# Fitting a nanobody to a GCN5-related N-acetyltransferase

The nanobody covered a mostly helical patch of a GCN5-related N-acetyltransferase from Bacillales, where small nonpolar residues lay among charged ones beside a few strands. Nothing here was tested at the bench: structures and binding effects alike are model predictions.

Target sequence: MTRDQGTVSDYVAHLEACDHLFPTKLSERVALEPYALKLYERATSYEIWNDGRLVGLIAAYMDTDIVFISHICVLPEAPSGSGHALLEALCEESIQTNKRKIHLHVEATNERAIAFYMRHGFSELERTGDVLVMESVL

Starting nanobody: QWQLVESGGGLVQAGGSLRLSCTASGFGRIPDNMGWYRQTAGNEREWVAFISDGGTPTYADSVKGRFTISRDNAKNTVYLQMNSLKPEDTAVYYCAAEDLRRLSISWGQGTPVTVSS

Numbering runs sequentially along each chain and follows no antibody scheme. All swaps were in the binder, each design being made from the running best.

## CDR2 and CDR3 along the helical face

The first design was Phe50Ile + Thr58Leu + Leu100Glu. In CDR2, Phe50 had rested on target Ala31 and Pro34, and Thr58 on Glu33 and Pro34, while CDR3's Leu100 had met target Val30, Tyr35 and Lys38. The predicted hold on the target became much looser. No reliable pose emerged, so the damage could not be traced to any one swap.

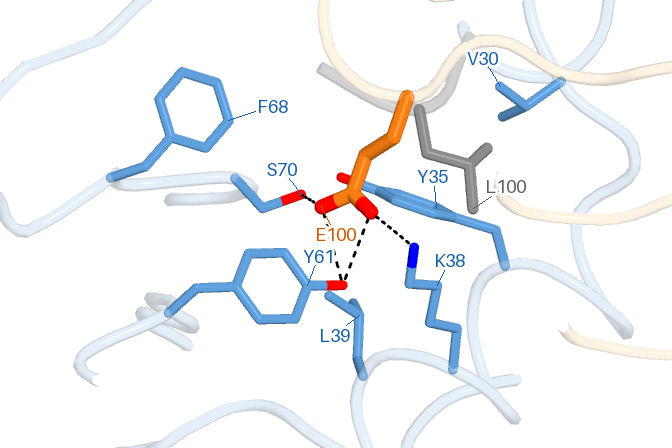
Leu100Glu, with the old side chain in gray, the new in orange, and target residues including Val30, Tyr35 and Lys38 in blue. Each close-up shows one of several predicted models, with close polar atoms joined by dashes; the text goes by what most predictions agree on, which may be fewer bonds.

Gly54Tyr changed a CDR2 residue that had no steady contact with the target. The modelled interaction benefited, and this became the running best. The tyrosine lay against target Lys38 and Arg42 and hydrogen-bonded to the arginine. An aromatic ring suits the long stems of basic side chains, which probably outweighed the loss of binder Asp53's salt bridge to Arg42.

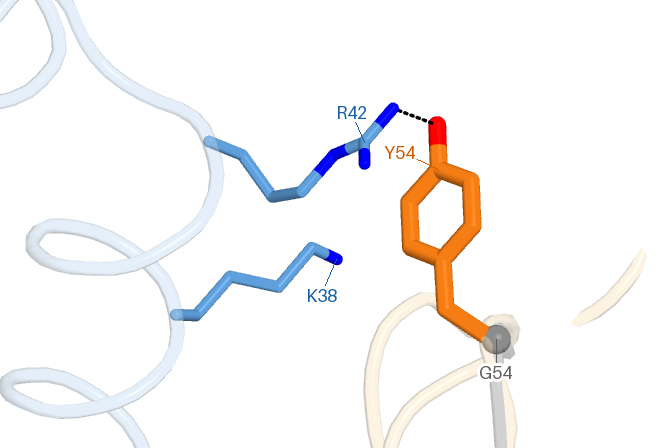
Gly54Tyr beside target Lys38 and Arg42.

Next came Asp32Leu + Glu98Asp + Leu103Gly. CDR1's Asp32 had grazed target Lys38. In CDR3, Glu98 had touched target Val30 and hydrogen-bonded to the Ala31 backbone, while Leu103 had covered target Arg29, Val30 and Tyr35, its backbone bonding to Arg29. Modelling suggested a large loss of affinity. The binder could not be placed with confidence, though shortening both CDR3 side chains plausibly left Val30 poorly covered.

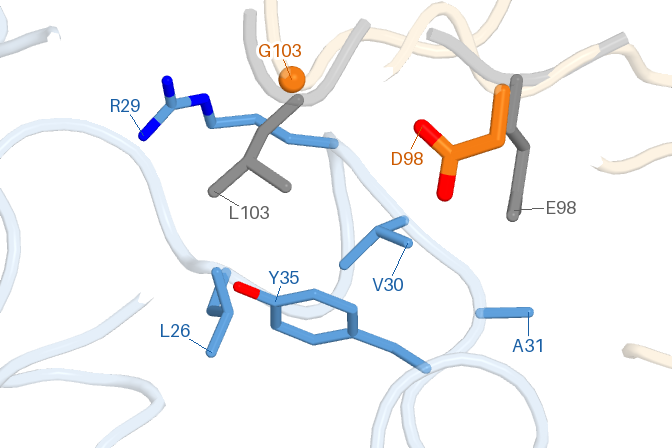
Leu103Gly and Glu98Asp laid onto the earlier pose, near target Arg29, Val30, Ala31 and Tyr35.

Asn33Ala + Tyr54Glu + Glu98Phe replaced a CDR1 asparagine that brushed target Pro34, Tyr35 and Lys38, the tyrosine on Lys38 and Arg42, and the glutamate on Val30 and Ala31. The model expected binding to fall sharply. With no trustworthy pose, the lost ring at 54 and the added bulk at 98 remained only suspects.

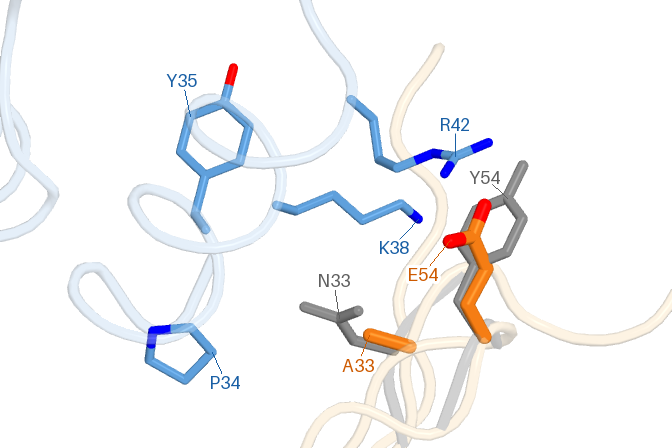
Tyr54Glu and Asn33Ala overlaid on the earlier pose, with target Pro34, Tyr35, Lys38 and Arg42.

Ser52Lys + Thr56Leu + Pro57Gly stayed within CDR2. Ser52 had lacked a steady partner, Thr56 had touched target Leu37 and hydrogen-bonded to Glu41, and Pro57 had just reached Leu37. Predicted binding was far weaker, and the binder's position was uncertain. Trading a rigid proline for glycine may have loosened the loop, but that swap was never isolated.

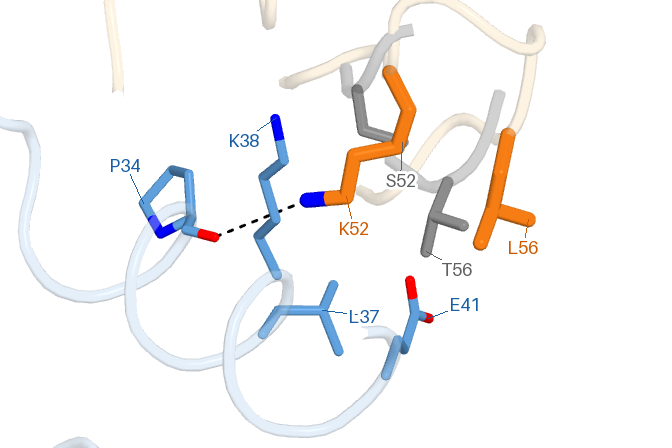
Ser52Lys and Thr56Leu near target Leu37, Lys38 and Glu41.

## Around target Pro34 and Lys38

Leu100Asp put a charge where leucine had leaned on target Tyr35 and Lys38. The computed hold was neither appreciably tighter nor looser, so the running best kept leucine. Asp100 stayed against Tyr35, formed a salt bridge with Lys38, and hydrogen-bonded to target Tyr61 and, through its own backbone, Ser70. Binder Asp32 also paired with Lys38, and binder Arg102 met target His105. These gains may only have repaid the cost of stripping water from a carboxylate.

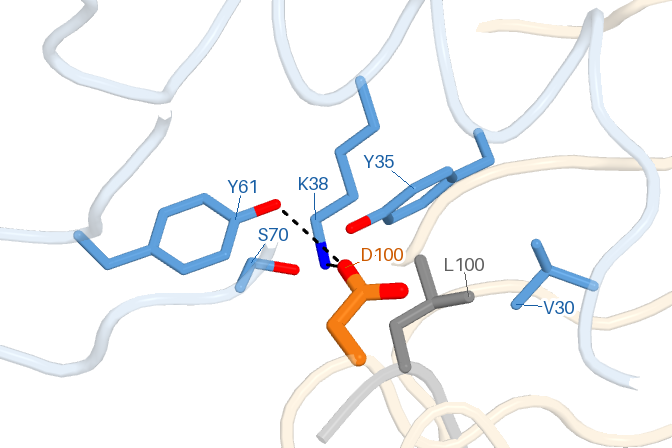
Leu100Asp among target Tyr35, Lys38, Tyr61 and Ser70.

Asn33Gln lengthened the CDR1 amide that had only skimmed target Pro34, Tyr35 and Lys38. The predicted interaction improved, and Gln33 joined Tyr54 in the running best. Glutamine settled onto Pro34, probably thanks to its extra methylene, although binder Thr56 and Thr58 lost their packing against target Leu37 and Glu33, respectively.

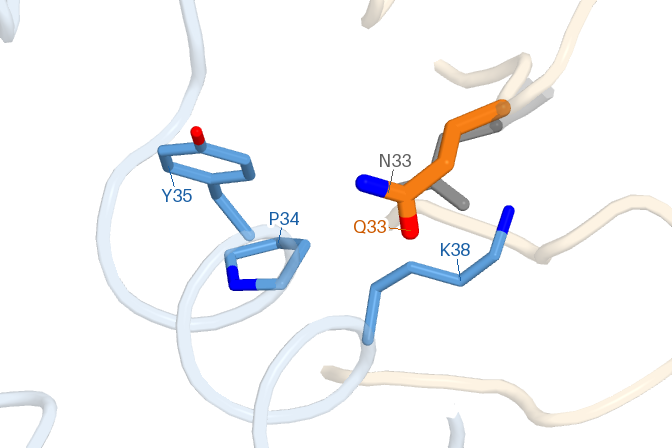
Asn33Gln beside target Pro34, Tyr35 and Lys38.

Asp32Ser + Phe50His + Thr56Asp altered the ring lying on target Ala31 and Pro34, along with light contacts from Asp32 to target Lys38 and from Thr56 to target Leu37 and Glu41. In the model, the binder lost much of its affinity and found no dependable pose. Histidine may have been too polar for that nonpolar spot, or Asp56 may have been repelled by Glu41.

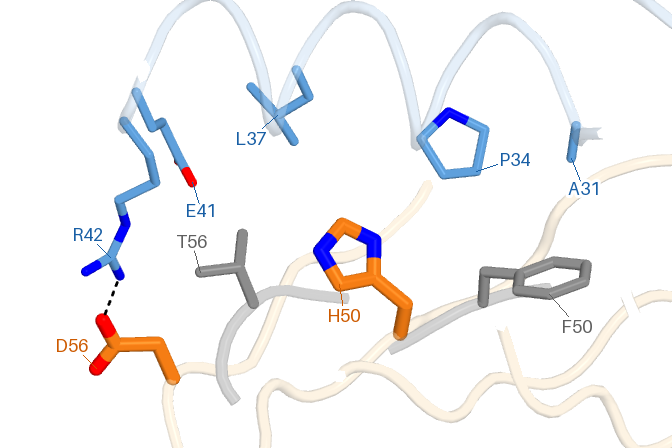
Phe50His and Thr56Asp with target Ala31, Pro34, Leu37 and Glu41.

## CDR3 between the helices and the strands

Glu98Val replaced the glutamate that lay on target Val30 and bonded to the Ala31 backbone. Binding was expected to drop steeply. There was no convincing complex to inspect, but a short, branched valine probably lacked the reach this position needed.

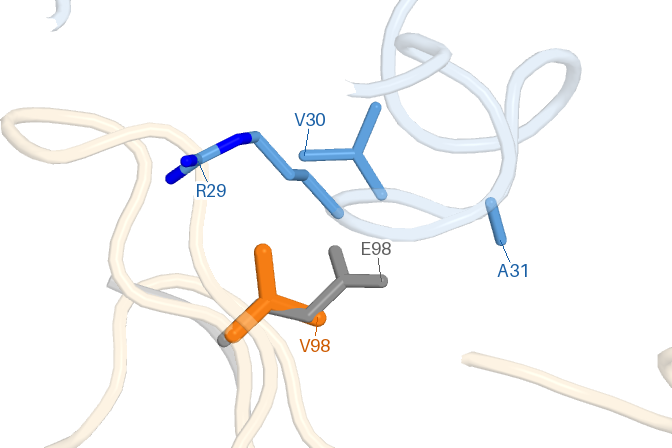
Glu98Val near target Arg29, Val30 and Ala31.

Tyr54Leu + Arg101Leu + Leu103Tyr followed. Tyr54 had lain on target Lys38 and Arg42, Arg101 on target Phe68, and Leu103 on target Arg29 and Tyr35, with the latter two making backbone hydrogen bonds to His105 and Arg29, respectively. Computed binding was much weaker. The pose was too uncertain for contacts to explain why.

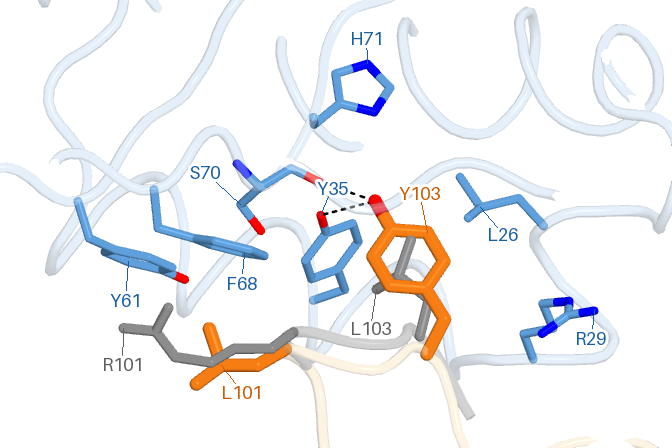
Leu103Tyr and Arg101Leu among target residues including Arg29, Tyr35 and Phe68.

Leu100Phe enlarged the side chain resting against target Tyr35 and Lys38. The predicted grip loosened greatly. Yet phenylalanine kept both contacts and added target Val30, while binder Asp32 gained a salt bridge to Lys38. The contacts did not explain the loss, although a rigid ring might have fitted poorly where leucine and aspartate were tolerated.

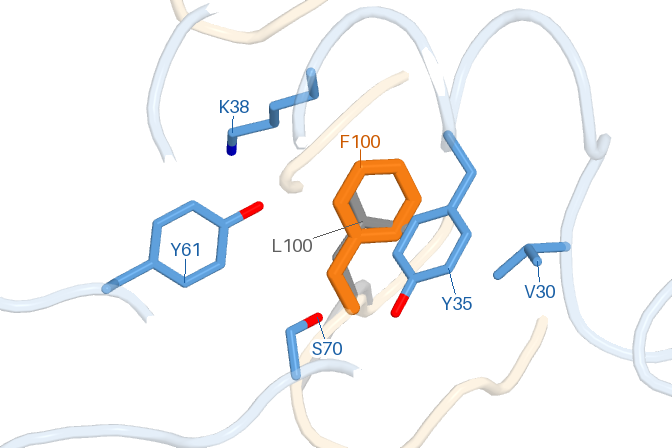
Leu100Phe against target Val30, Tyr35 and Lys38.

Leu103Lys changed the leucine that sat on target Arg29 and Tyr35 and bonded through its backbone to Arg29. The modelled interaction suffered badly. Lysine touched target Leu26, Arg29, Val30 and Tyr35 and hydrogen-bonded to the Ser70 backbone, but the bond to Arg29 disappeared. Despite some gains elsewhere, binder Gln33 slipped off Pro34, and binder Asp53 and Tyr54 lost their interactions with Lys38. Partly burying a positive charge near an arginine was probably costly.

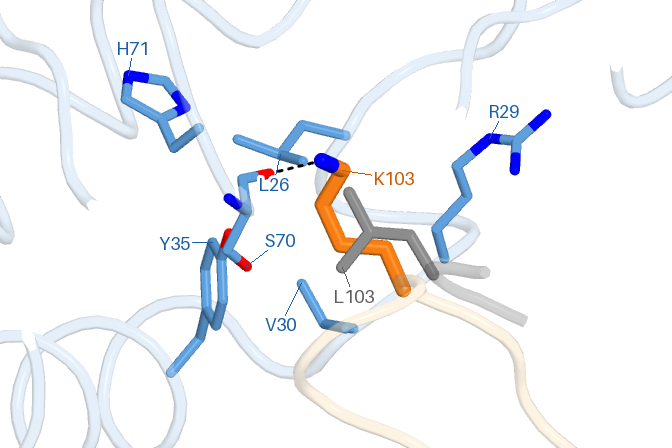
Lys replacing Leu103, with target Leu26, Arg29, Val30, Tyr35 and Ser70.

Arg101Leu, now alone, replaced the arginine that met target Phe68 and made a backbone hydrogen bond to His105. Modelling pointed to a large affinity loss. Leucine preserved both interactions, while binder Tyr54 left target Lys38 and binder Leu100 picked up Val30. Such small shifts hardly accounted for the result, so arginine's charge or length may have mattered.

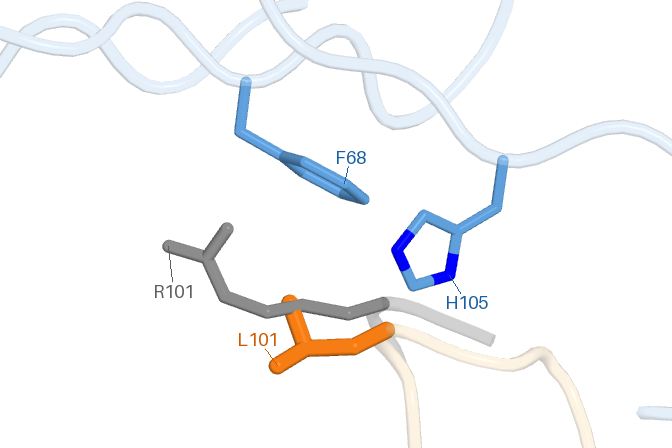
Arg101Leu beside target Phe68 and His105.

## From the target's Val30 loop to Glu41

Tyr54Thr + Thr58Ile + Glu98Asp changed the residues on target Lys38 and Arg42, on Pro34, and on Val30 and Ala31, respectively. The model expected binding to fall a long way. Thr54 only grazed target Glu41, Ile58 spread over Glu33, Pro34 and Leu37, and Asp98 left Val30 and Ala31 to pair with Lys38. Salt bridges appeared elsewhere, but binder Arg101 lost its bond to target His105, and Leu103 came off target Tyr35. Shortening positions 54 and 98 was a plausible cause, though neither swap was isolated.

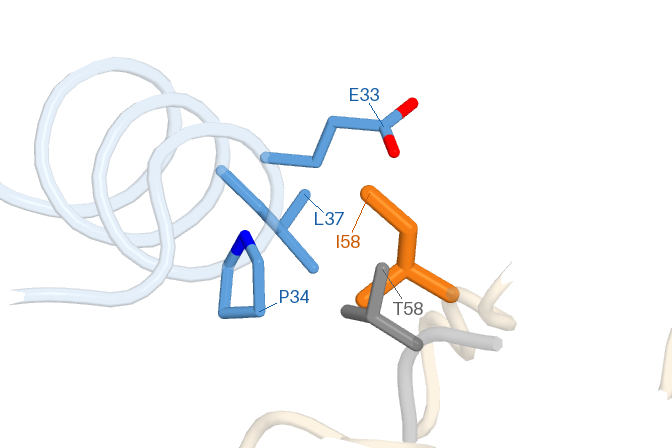
Thr58Ile with target Glu33, Pro34 and Leu37.

Ser52Asp + Glu98Met + Leu100Asp replaced a serine with no steady contact, the glutamate on target Val30 and Ala31, and the leucine on Tyr35 and Lys38. Predicted binding was stronger, and all three swaps entered the running best.

Met98 covered Val30 and Ala31 without the old hydrogen bond, suggesting that reach mattered more there than charge. Asp100 again touched Tyr35, paired with Lys38 and bonded through its backbone to target Ser70. Binder Asp32 and Gln33 also engaged Lys38 as Tyr54 left it, and Arg101 lost its bond to target His105. Asp52 sat near the like-charged target Glu41, an unlikely benefit. Leu100Asp alone had made little difference in an earlier background, so no single swap could take the credit.

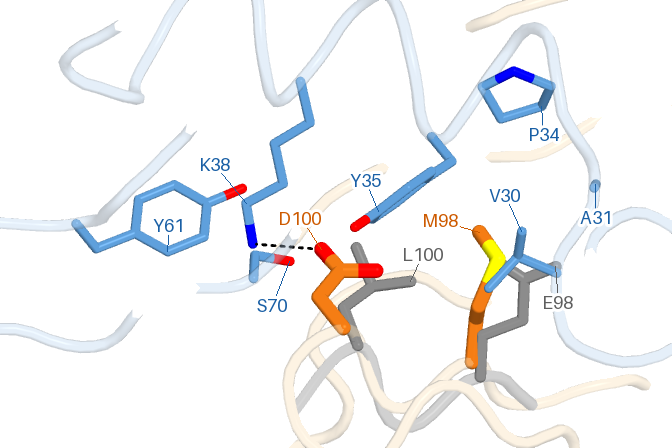
Leu100Asp and Glu98Met with target Val30, Ala31, Tyr35, Lys38 and Ser70.

## The interface as a whole

The best design overall carried Asn33Gln + Ser52Asp + Gly54Tyr + Glu98Met + Leu100Asp. It had a confidently modelled interface and was predicted to bind far better than the starting nanobody.

Final sequence: QWQLVESGGGLVQAGGSLRLSCTASGFGRIPDQMGWYRQTAGNEREWVAFIDDYGTPTYADSVKGRFTISRDNAKNTVYLQMNSLKPEDTAVYYCAAMDDRRLSISWGQGTPVTVSS

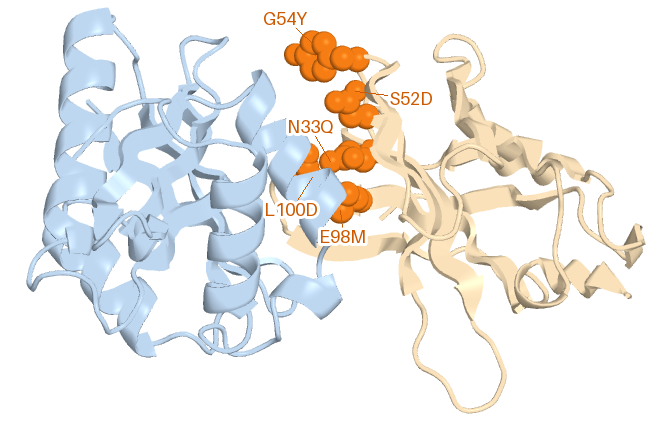
The whole final complex, with the target in pale blue, the binder in pale orange, and side chains that differ from the start as orange spheres.

The predictions favor nonpolar cover over target Val30, Ala31 and Pro34. In the binder, that means aromatics at 37, 47 and 50 (the first two were never varied), glutamine's reach at 33, and a long, flexible side chain such as methionine or glutamate at 98. Around that core, they favor acids at 32 and 53 facing target Lys38, aspartate or leucine at 100, and tyrosine at 54 against target Arg42. CDR3 fared best with Arg101 on target Phe68 and Leu103 on target Arg29 and Tyr35.

The clearest things to avoid, each predicted to be very costly on its own, are valine at 98, phenylalanine at 100, leucine at 101 and lysine at 103. Extra contacts did not rescue Phe100 or Lys103, so the predictions favor matching size and charge at each CDR3 position over simply touching more of the target.